The target is a Roadblock/LAMTOR2 domain-containing protein from Zoogloeaceae.

Target sequence: MSAQHALQQVLHTPNVLGYVLCGADGQVVARDGRETDALTGVLVHFTRVAGQFGQRFGLDSFHEAQIHGKPLTVLCLPWQGGALGVVLDSRARLAEVALTVRRAMDGE

Starting nanobody, numbered sequentially: QVQLQESGGGLVQPGGSLRLSCAASGRTFNLFSLGWFRQAPGKGREFVASINWNGGTADYTDSVKGRFTISRDNAKNTMYLQMNNLKPEDTATYYCARERFTSTGYGEEDYSHWGQGTQVTVSS

In silico complex, binder last:
């Protein structure tokens, strides 16, 4: 089962445009949907920065990060040392999307 | 719904070996880190070993380092624990477990799905 197939529920969540899943080394494991090219570059660098914050502040990891823009929002969730980045339109309710992603993946 | 089932437990003499298997159902096995925990009678459940989603990194509790090896075969949806040079203190019920999708820890609280357990008894 490919990672892209396993993440179909993320793409079907309302107001989700696309996603990128990257590992701890910054390699893209899966991506699908729209508006993901820019996210791919950003998510790799964000993962490295988030790791540095964890080390410096004694945190295990981040729980989520949000980047808000006028047409789009990016939601970043930790994944097994890397991250899942989700591109959302401005109408998205971020907490509901994050909960939906966690429940879908954990409860499958 | 994800289900985990351990097998391979049994009775073995000190110094012996066993290999435990954990078969997982579901379509997302290769997206999750997995772990082995054990519980001796009258004690709490303790971390034994974990392996990341792609098999590239493994961690062990100190008392099993060098004796136990965790591995996974994502094509078969199966995780393994090879246990060598077994000691009486390794006697326990062994559980396989799957981490939450957005988890970062080694503790019991970071694991969302658990098998029913398999008994390992190391006795003279």

Every structure and outcome here comes from computational prediction rather than laboratory measurement.

## Design 1

Problem: Binder W53, in CDR2, packs against target V29, W79 and Q80. T104 grazes target D60 and S61, and L34 has no steady contact. What does L34M+W53Y+T104I do?

Solution: It brings a large predicted loss, with no reliable pose to show which replacement is responsible.

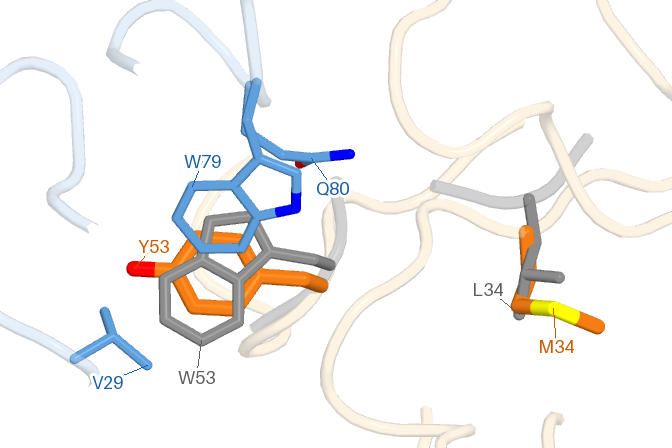
W53Y and L34M near target V29, W79 and Q80, with old side chains gray, new ones orange and target residues blue. These views use one predicted model apiece and draw its polar contacts as dashes; a bond that most other predictions lack is treated as absent in the text.

## Design 2

Problem: In CDR3, binder F101 packs against target W79, L84 and M105, while T102 touches target L77 and P78 and hydrogen-bonds to target R102. How does W53E+F101M+T102S fare?

Solution: It is predicted to bind far more weakly, and its placement is uncertain. Removing two aromatic side chains may leave hydrophobic surface uncovered.

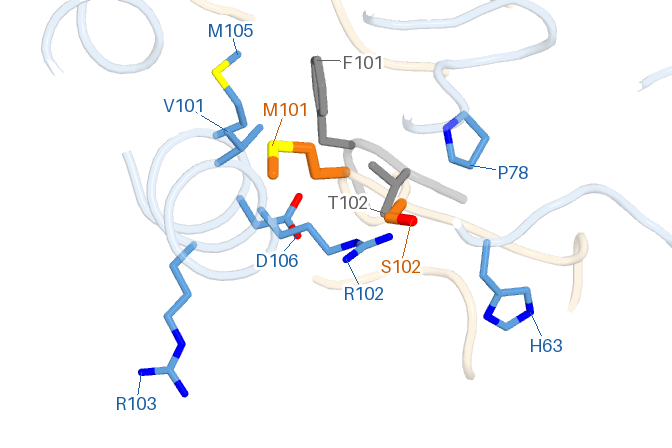
F101M and T102S, laid onto the earlier pose, near target P78, R102 and M105.

## Design 3

Problem: Binder T28, in CDR1, touches target A6 and hydrogen-bonds to target E108, while E99 brushes target Q80. What follows from T28P+E99D+T102L?

Solution: The calculation strongly disfavors it and settles on no pose. Both threonines lose their hydroxyls, which could cost hydrogen bonds.

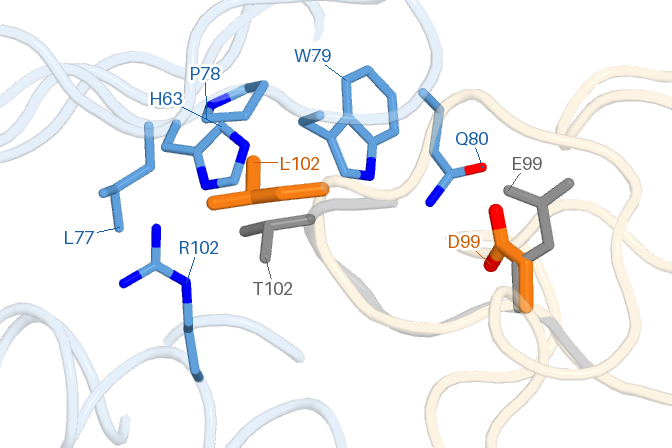
T102L and E99D, laid onto the earlier pose, near target L77, P78, Q80 and R102.

## Design 4

Problem: Binder W53 lies against target W79, and T104 near target S61. What does W53Y+T104I do without the replacement at 34?

Solution: Again the predicted loss is large and the pose unreliable. L34M is not needed for the loss, but the other two remain unseparated.

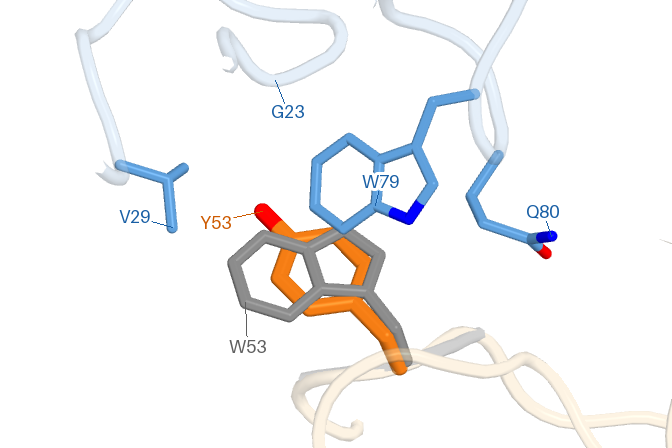
W53Y, laid onto the earlier pose, near target V29, W79 and Q80.

## Design 5

Problem: Binder T28 bonds to target E108, and F101 sits among target W79, L84 and M105. What is the effect of T28V+F101Y?

Solution: It is predicted to destabilize the complex greatly, leaving no dependable pose. Tyrosine's hydroxyl may be hard to bury among nonpolar neighbors, though T28V could also contribute.

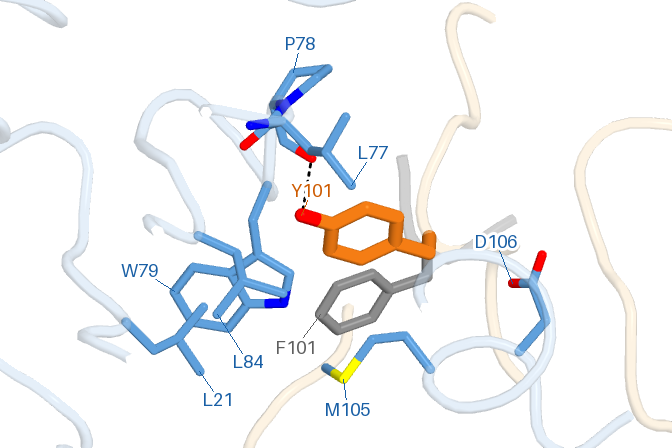
F101Y near target W79, L84 and M105.

## Design 6

Problem: Binder R98, in CDR3, hydrogen-bonds to the backbone of target D106, near T28's partner, target E108. How does T28V+R98K compare?

Solution: It is predicted to be very harmful, and the binding mode is unresolved. Lysine keeps the charge but may lack arginine's reach and bonding geometry, while valine has no hydroxyl to offer.

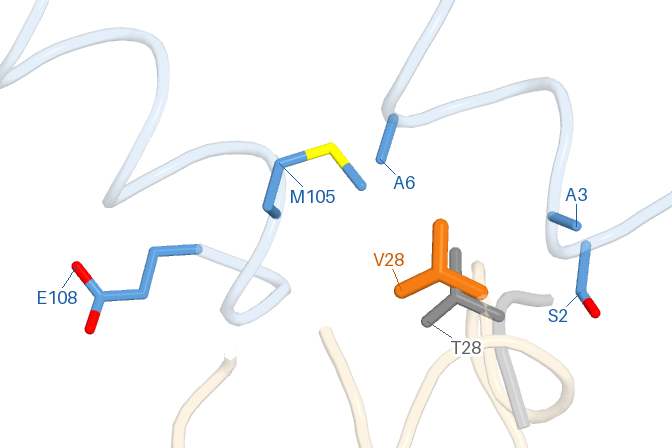
T28V near target A3, A6 and E108.

## Design 7

Problem: Binder F32 lightly touches target Q80, M105 and D106, beside F101's hydrophobic patch. What happens with F32M+F101I?

Solution: Much weaker binding is predicted, without a trustworthy pose. Flexible or branched side chains may substitute poorly for flat rings here.

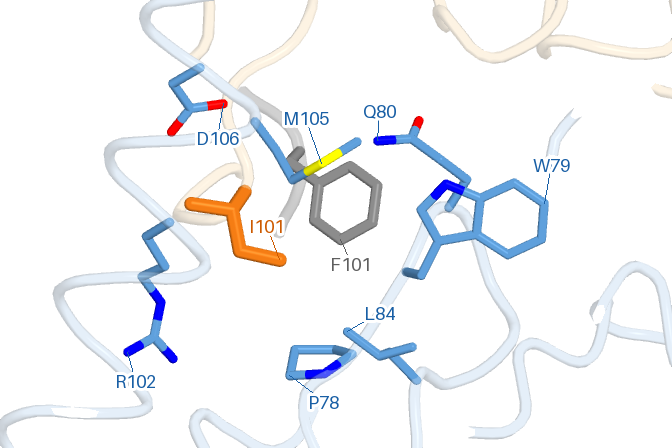
F101I, laid onto the earlier pose, near target W79, L84 and M105.

## Design 8

Problem: Binder S33 hydrogen-bonds to target Q80, which W53 packs against and E99 brushes. What does S33G+W53Y+E99L do?

Solution: It gives a predicted gain and becomes the current lead, carrying all three replacements forward. Y53 keeps tryptophan's packing partners and adds a backbone hydrogen bond with target Q80. G33 retains only the backbone bond, and L99 still makes little contact. Binder T104 now packs on target H63, while several hydrogen bonds to target E108 disappear.

Since W53Y also appeared in two losses, its value may depend on its companions, or T104I may have caused those losses.

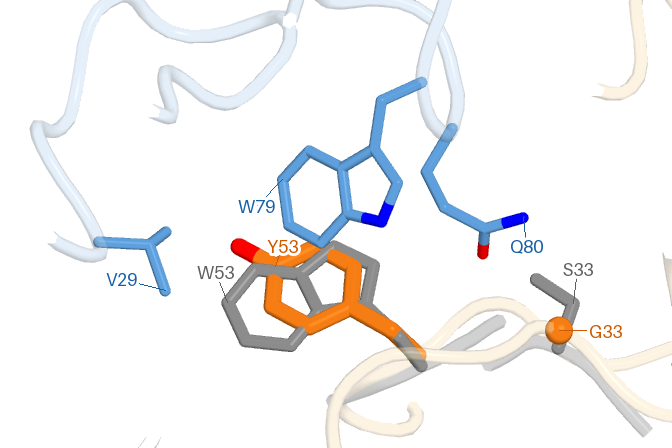
W53Y and S33G near target V29, W79 and Q80.

## Design 9

Problem: In the current lead, Y53 covers target V29, W79 and Q80, and T102 meets target L77, P78 and R102. How does Y53E+T102S fare?

Solution: A large predicted loss follows, with no clear pose. Both replacements remove nonpolar surface, a ring from one site and a methyl from the other, which may weaken packing.

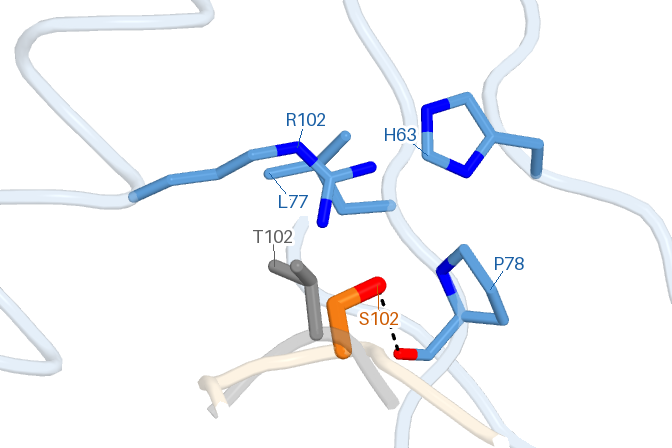
T102S near target L77, P78 and R102.

## Design 10

Problem: Binder T28 now only grazes target A6, Y53 rests on target W79, and T102 bonds to target R102. What about T28E+Y53V+T102R?

Solution: The design is heavily disfavored by the calculation and cannot be placed reliably. The new arginine might repel target R102, and valine offers less surface than a ring.

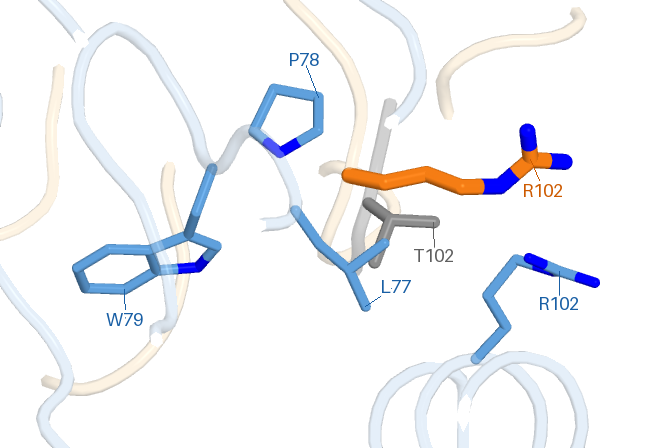
T102R near target L77, P78 and R102.

## Design 11

Problem: Binder R27 packs on target M1, and F101 on target W79 and M105. What does R27E+F101H do?

Solution: It is predicted to bind much more weakly, in no well-defined orientation. Histidine may be too polar for this patch, though the charge reversal at 27 clouds that inference.

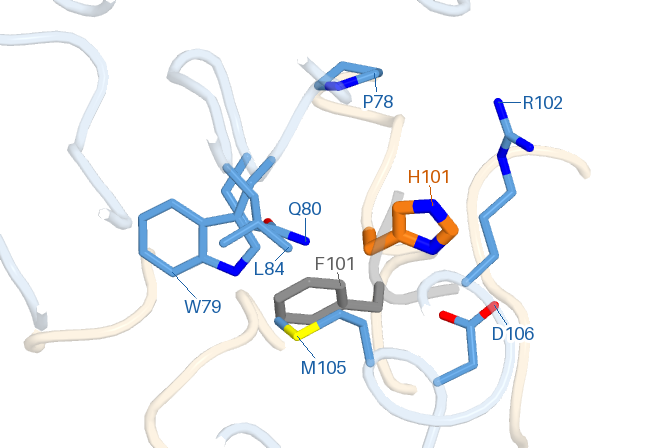
F101H near target W79, L84 and M105.

## Design 12

Problem: Binder F101 and T102 lie along target L77, P78 and W79, while Y106 skims target Q80. What comes of F101L+T102I+Y106R?

Solution: Marked destabilization is predicted, and the pose is uncertain. Leucine and isoleucine are hydrophobic, but these sites may specifically need a ring and a hydroxyl.

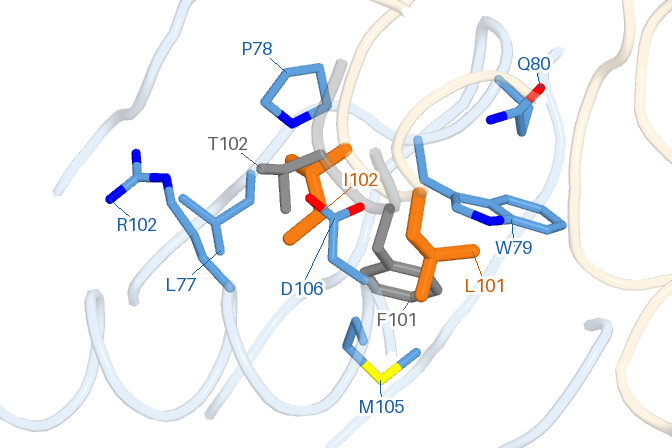
F101L and T102I near target L77, W79, R102 and M105.

## Design 13

Problem: Binder T104 packs on target H63 and P78, T102 bonds to target R102, and Y53 reaches target V29. How does Y53E+T102S+T104P compare?

Solution: The predicted loss is large, although a pose emerges. E53 keeps target W79 and Q80 but loses V29. S102 trades threonine's contacts for a hydrogen bond to the backbone of target P78, and P104 only skims target S61 and H63. A new bond from binder N30 to target S2 apparently cannot offset the thinner packing.

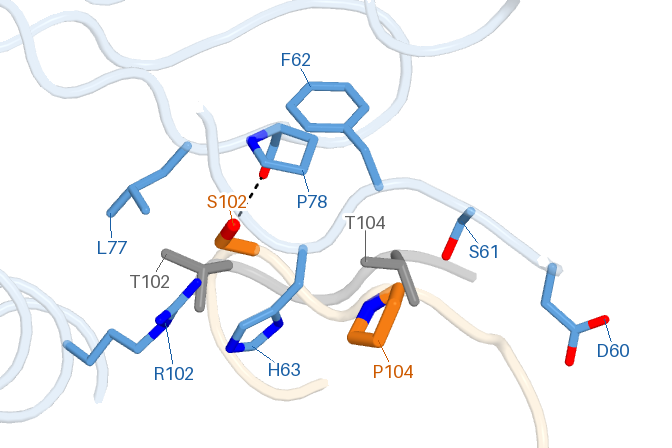
T102S and T104P near target S61, H63, P78 and R102.

## Design 14

Problem: Binder S103 brushes target P78, which T104 packs against, and Y53 lies on target W79. What does Y53E+S103G+T104P do?

Solution: The calculation disfavors it strongly, offering no credible pose. Besides the lost ring, adjacent glycine and proline could reshape CDR3.

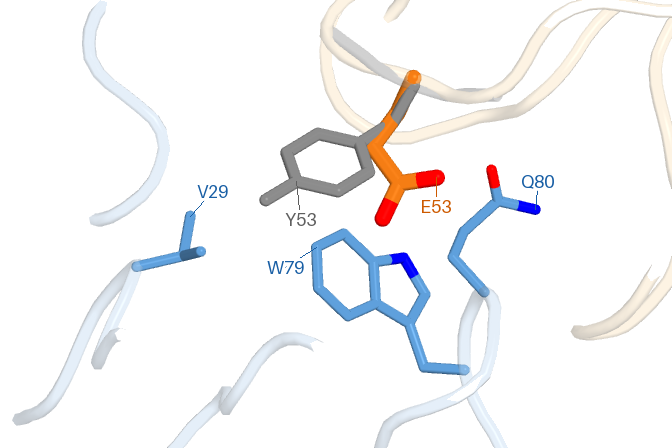
Y53E, laid onto the earlier pose, near target V29, W79 and Q80.

## Design 15

Problem: Binder R27 rests on target M1, and S103 lies just within reach of target P78. What is the effect of R27L+S103A?

Solution: It is predicted to bind more tightly, and both replacements join the current lead. L27 only grazes target M1, and A103 has no steady contact, so their own contacts do not explain the gain. Elsewhere, binder T28 now packs on target S2 and A3, and L31 on target L21, while G33 loses its bond to target Q80. CDR1 may have settled into a closer fit.

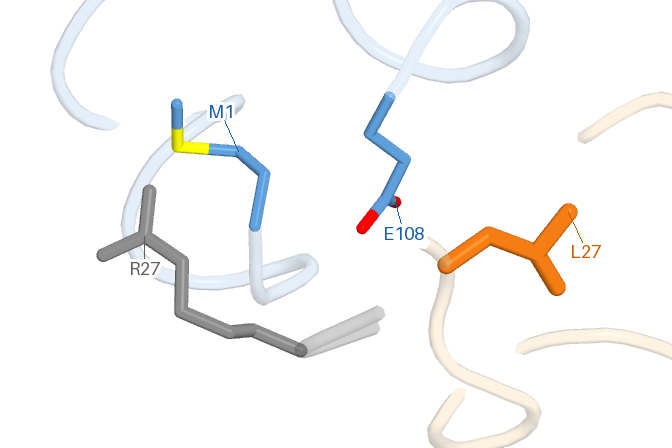
R27L near target M1 and E108, with the old binder laid onto the new pose.

## Design 16

Problem: In the current lead, Y53 packs on target W79 and Q80, and Y106 hydrogen-bonds to that same Q80. How does Y53H+Y106F fare?

Solution: It is predicted to be harmful, though less so than the earlier losses. H53 keeps tyrosine's contacts, but F106 has no steady partner, and binder H113 loses its hold on target D106. The missing hydroxyl at 106 is a plausible cause, although Y53H may contribute.

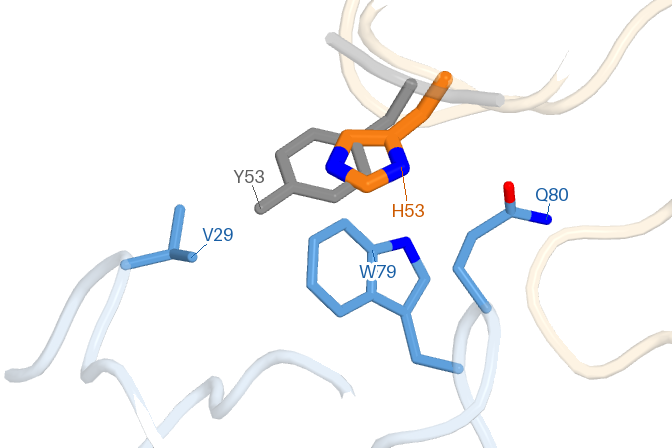
Y53H near target V29, W79 and Q80.

## Design 17

Problem: Binder R98 bonds to target D106, Y106 bonds to target Q80, and F101 packs among target L21, W79, L84 and M105. What follows from R98K+F101Y+Y106A?

Solution: Binding is predicted to weaken sharply, and no firm pose remains. The replacements may disturb polar anchors and hydrophobic packing together.

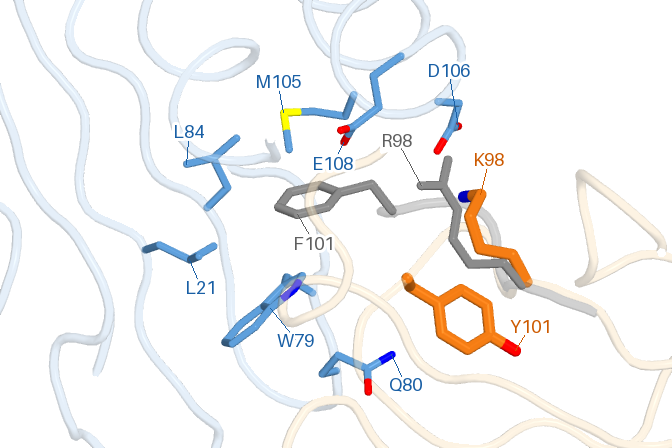
F101Y and R98K, laid onto the earlier pose, near target L21, W79, M105 and D106.

## Design 18

Problem: Binder Y53 lies against target W79 and Q80, and T102 against target L77, P78 and R102. What does Y53D+T102I do?

Solution: The result is a large predicted loss with an unresolved pose. Aspartate probably covers target W79 poorly, and isoleucine's side chain cannot hydrogen-bond.

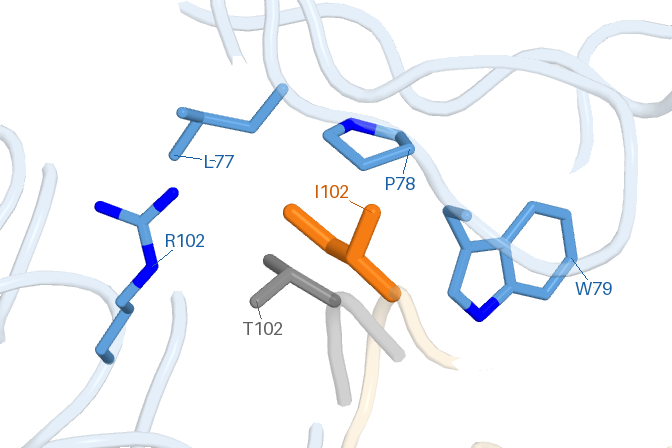
T102I, laid onto the earlier pose, near target L77, P78 and R102.

## Design 19

Problem: Binder Y53 contacts target W79 and Q80, while A58, also in CDR2, has no steady partner. How does Y53E+A58I compare?

Solution: It is predicted to destabilize the complex severely. E53 touches only target W79, and I58 finds no partner. Binder G33 and F101 gain backbone bonds to target Q80, and T102 packs on target R102, but F32 loses target M105 and F101 loses target L21. Y53E is the likelier cause, although I58 could act indirectly.

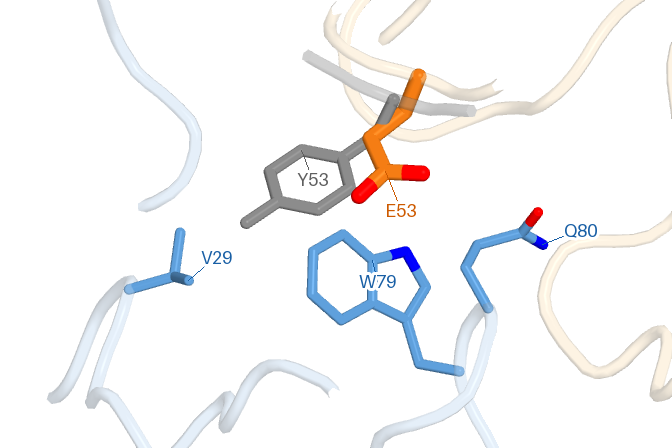
Y53E near target V29, W79 and Q80.

## What this target favors

The best is design 15, combining R27L+S33G+W53Y+E99L+S103A. It has a confidently modelled interface and a large predicted gain over the start.

Final sequence: QVQLQESGGGLVQPGGSLRLSCAASGLTFNLFGLGWFRQAPGKGREFVASINYNGGTADYTDSVKGRFTISRDNAKNTMYLQMNNLKPEDTATYYCARLRFTATGYGEEDYSHWGQGTQVTVSS

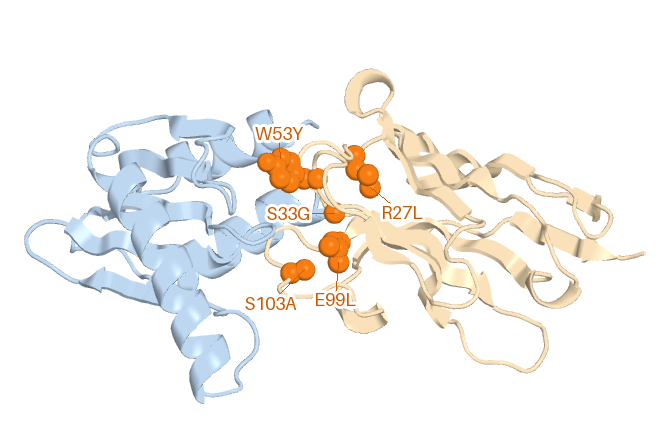
The whole final complex, with the target pale blue, the binder pale orange and side chains that differ from the start as orange spheres.

Every design changed several residues, so these preferences are inferences. The predictions favor hydrophobic packing around target L21, W79, L84 and M105, supplied by binder F101 with help from L31 and F32. They also favor a large aromatic at binder 53, against target W79 and Q80. Small threonines suit binder 102, which packs on target L77 and P78 and bonds to target R102, and binder 104, beside target S61, H63 and P78.

Around this core, the calculation favors keeping binder R98 and H113 bonded to the backbone of target D106, Y106's hydroxyl facing target Q80, and T28 against target S2 and A3. It disfavors designs with an acid or valine at binder 53, and every design that replaced F101 or T102, even conservatively.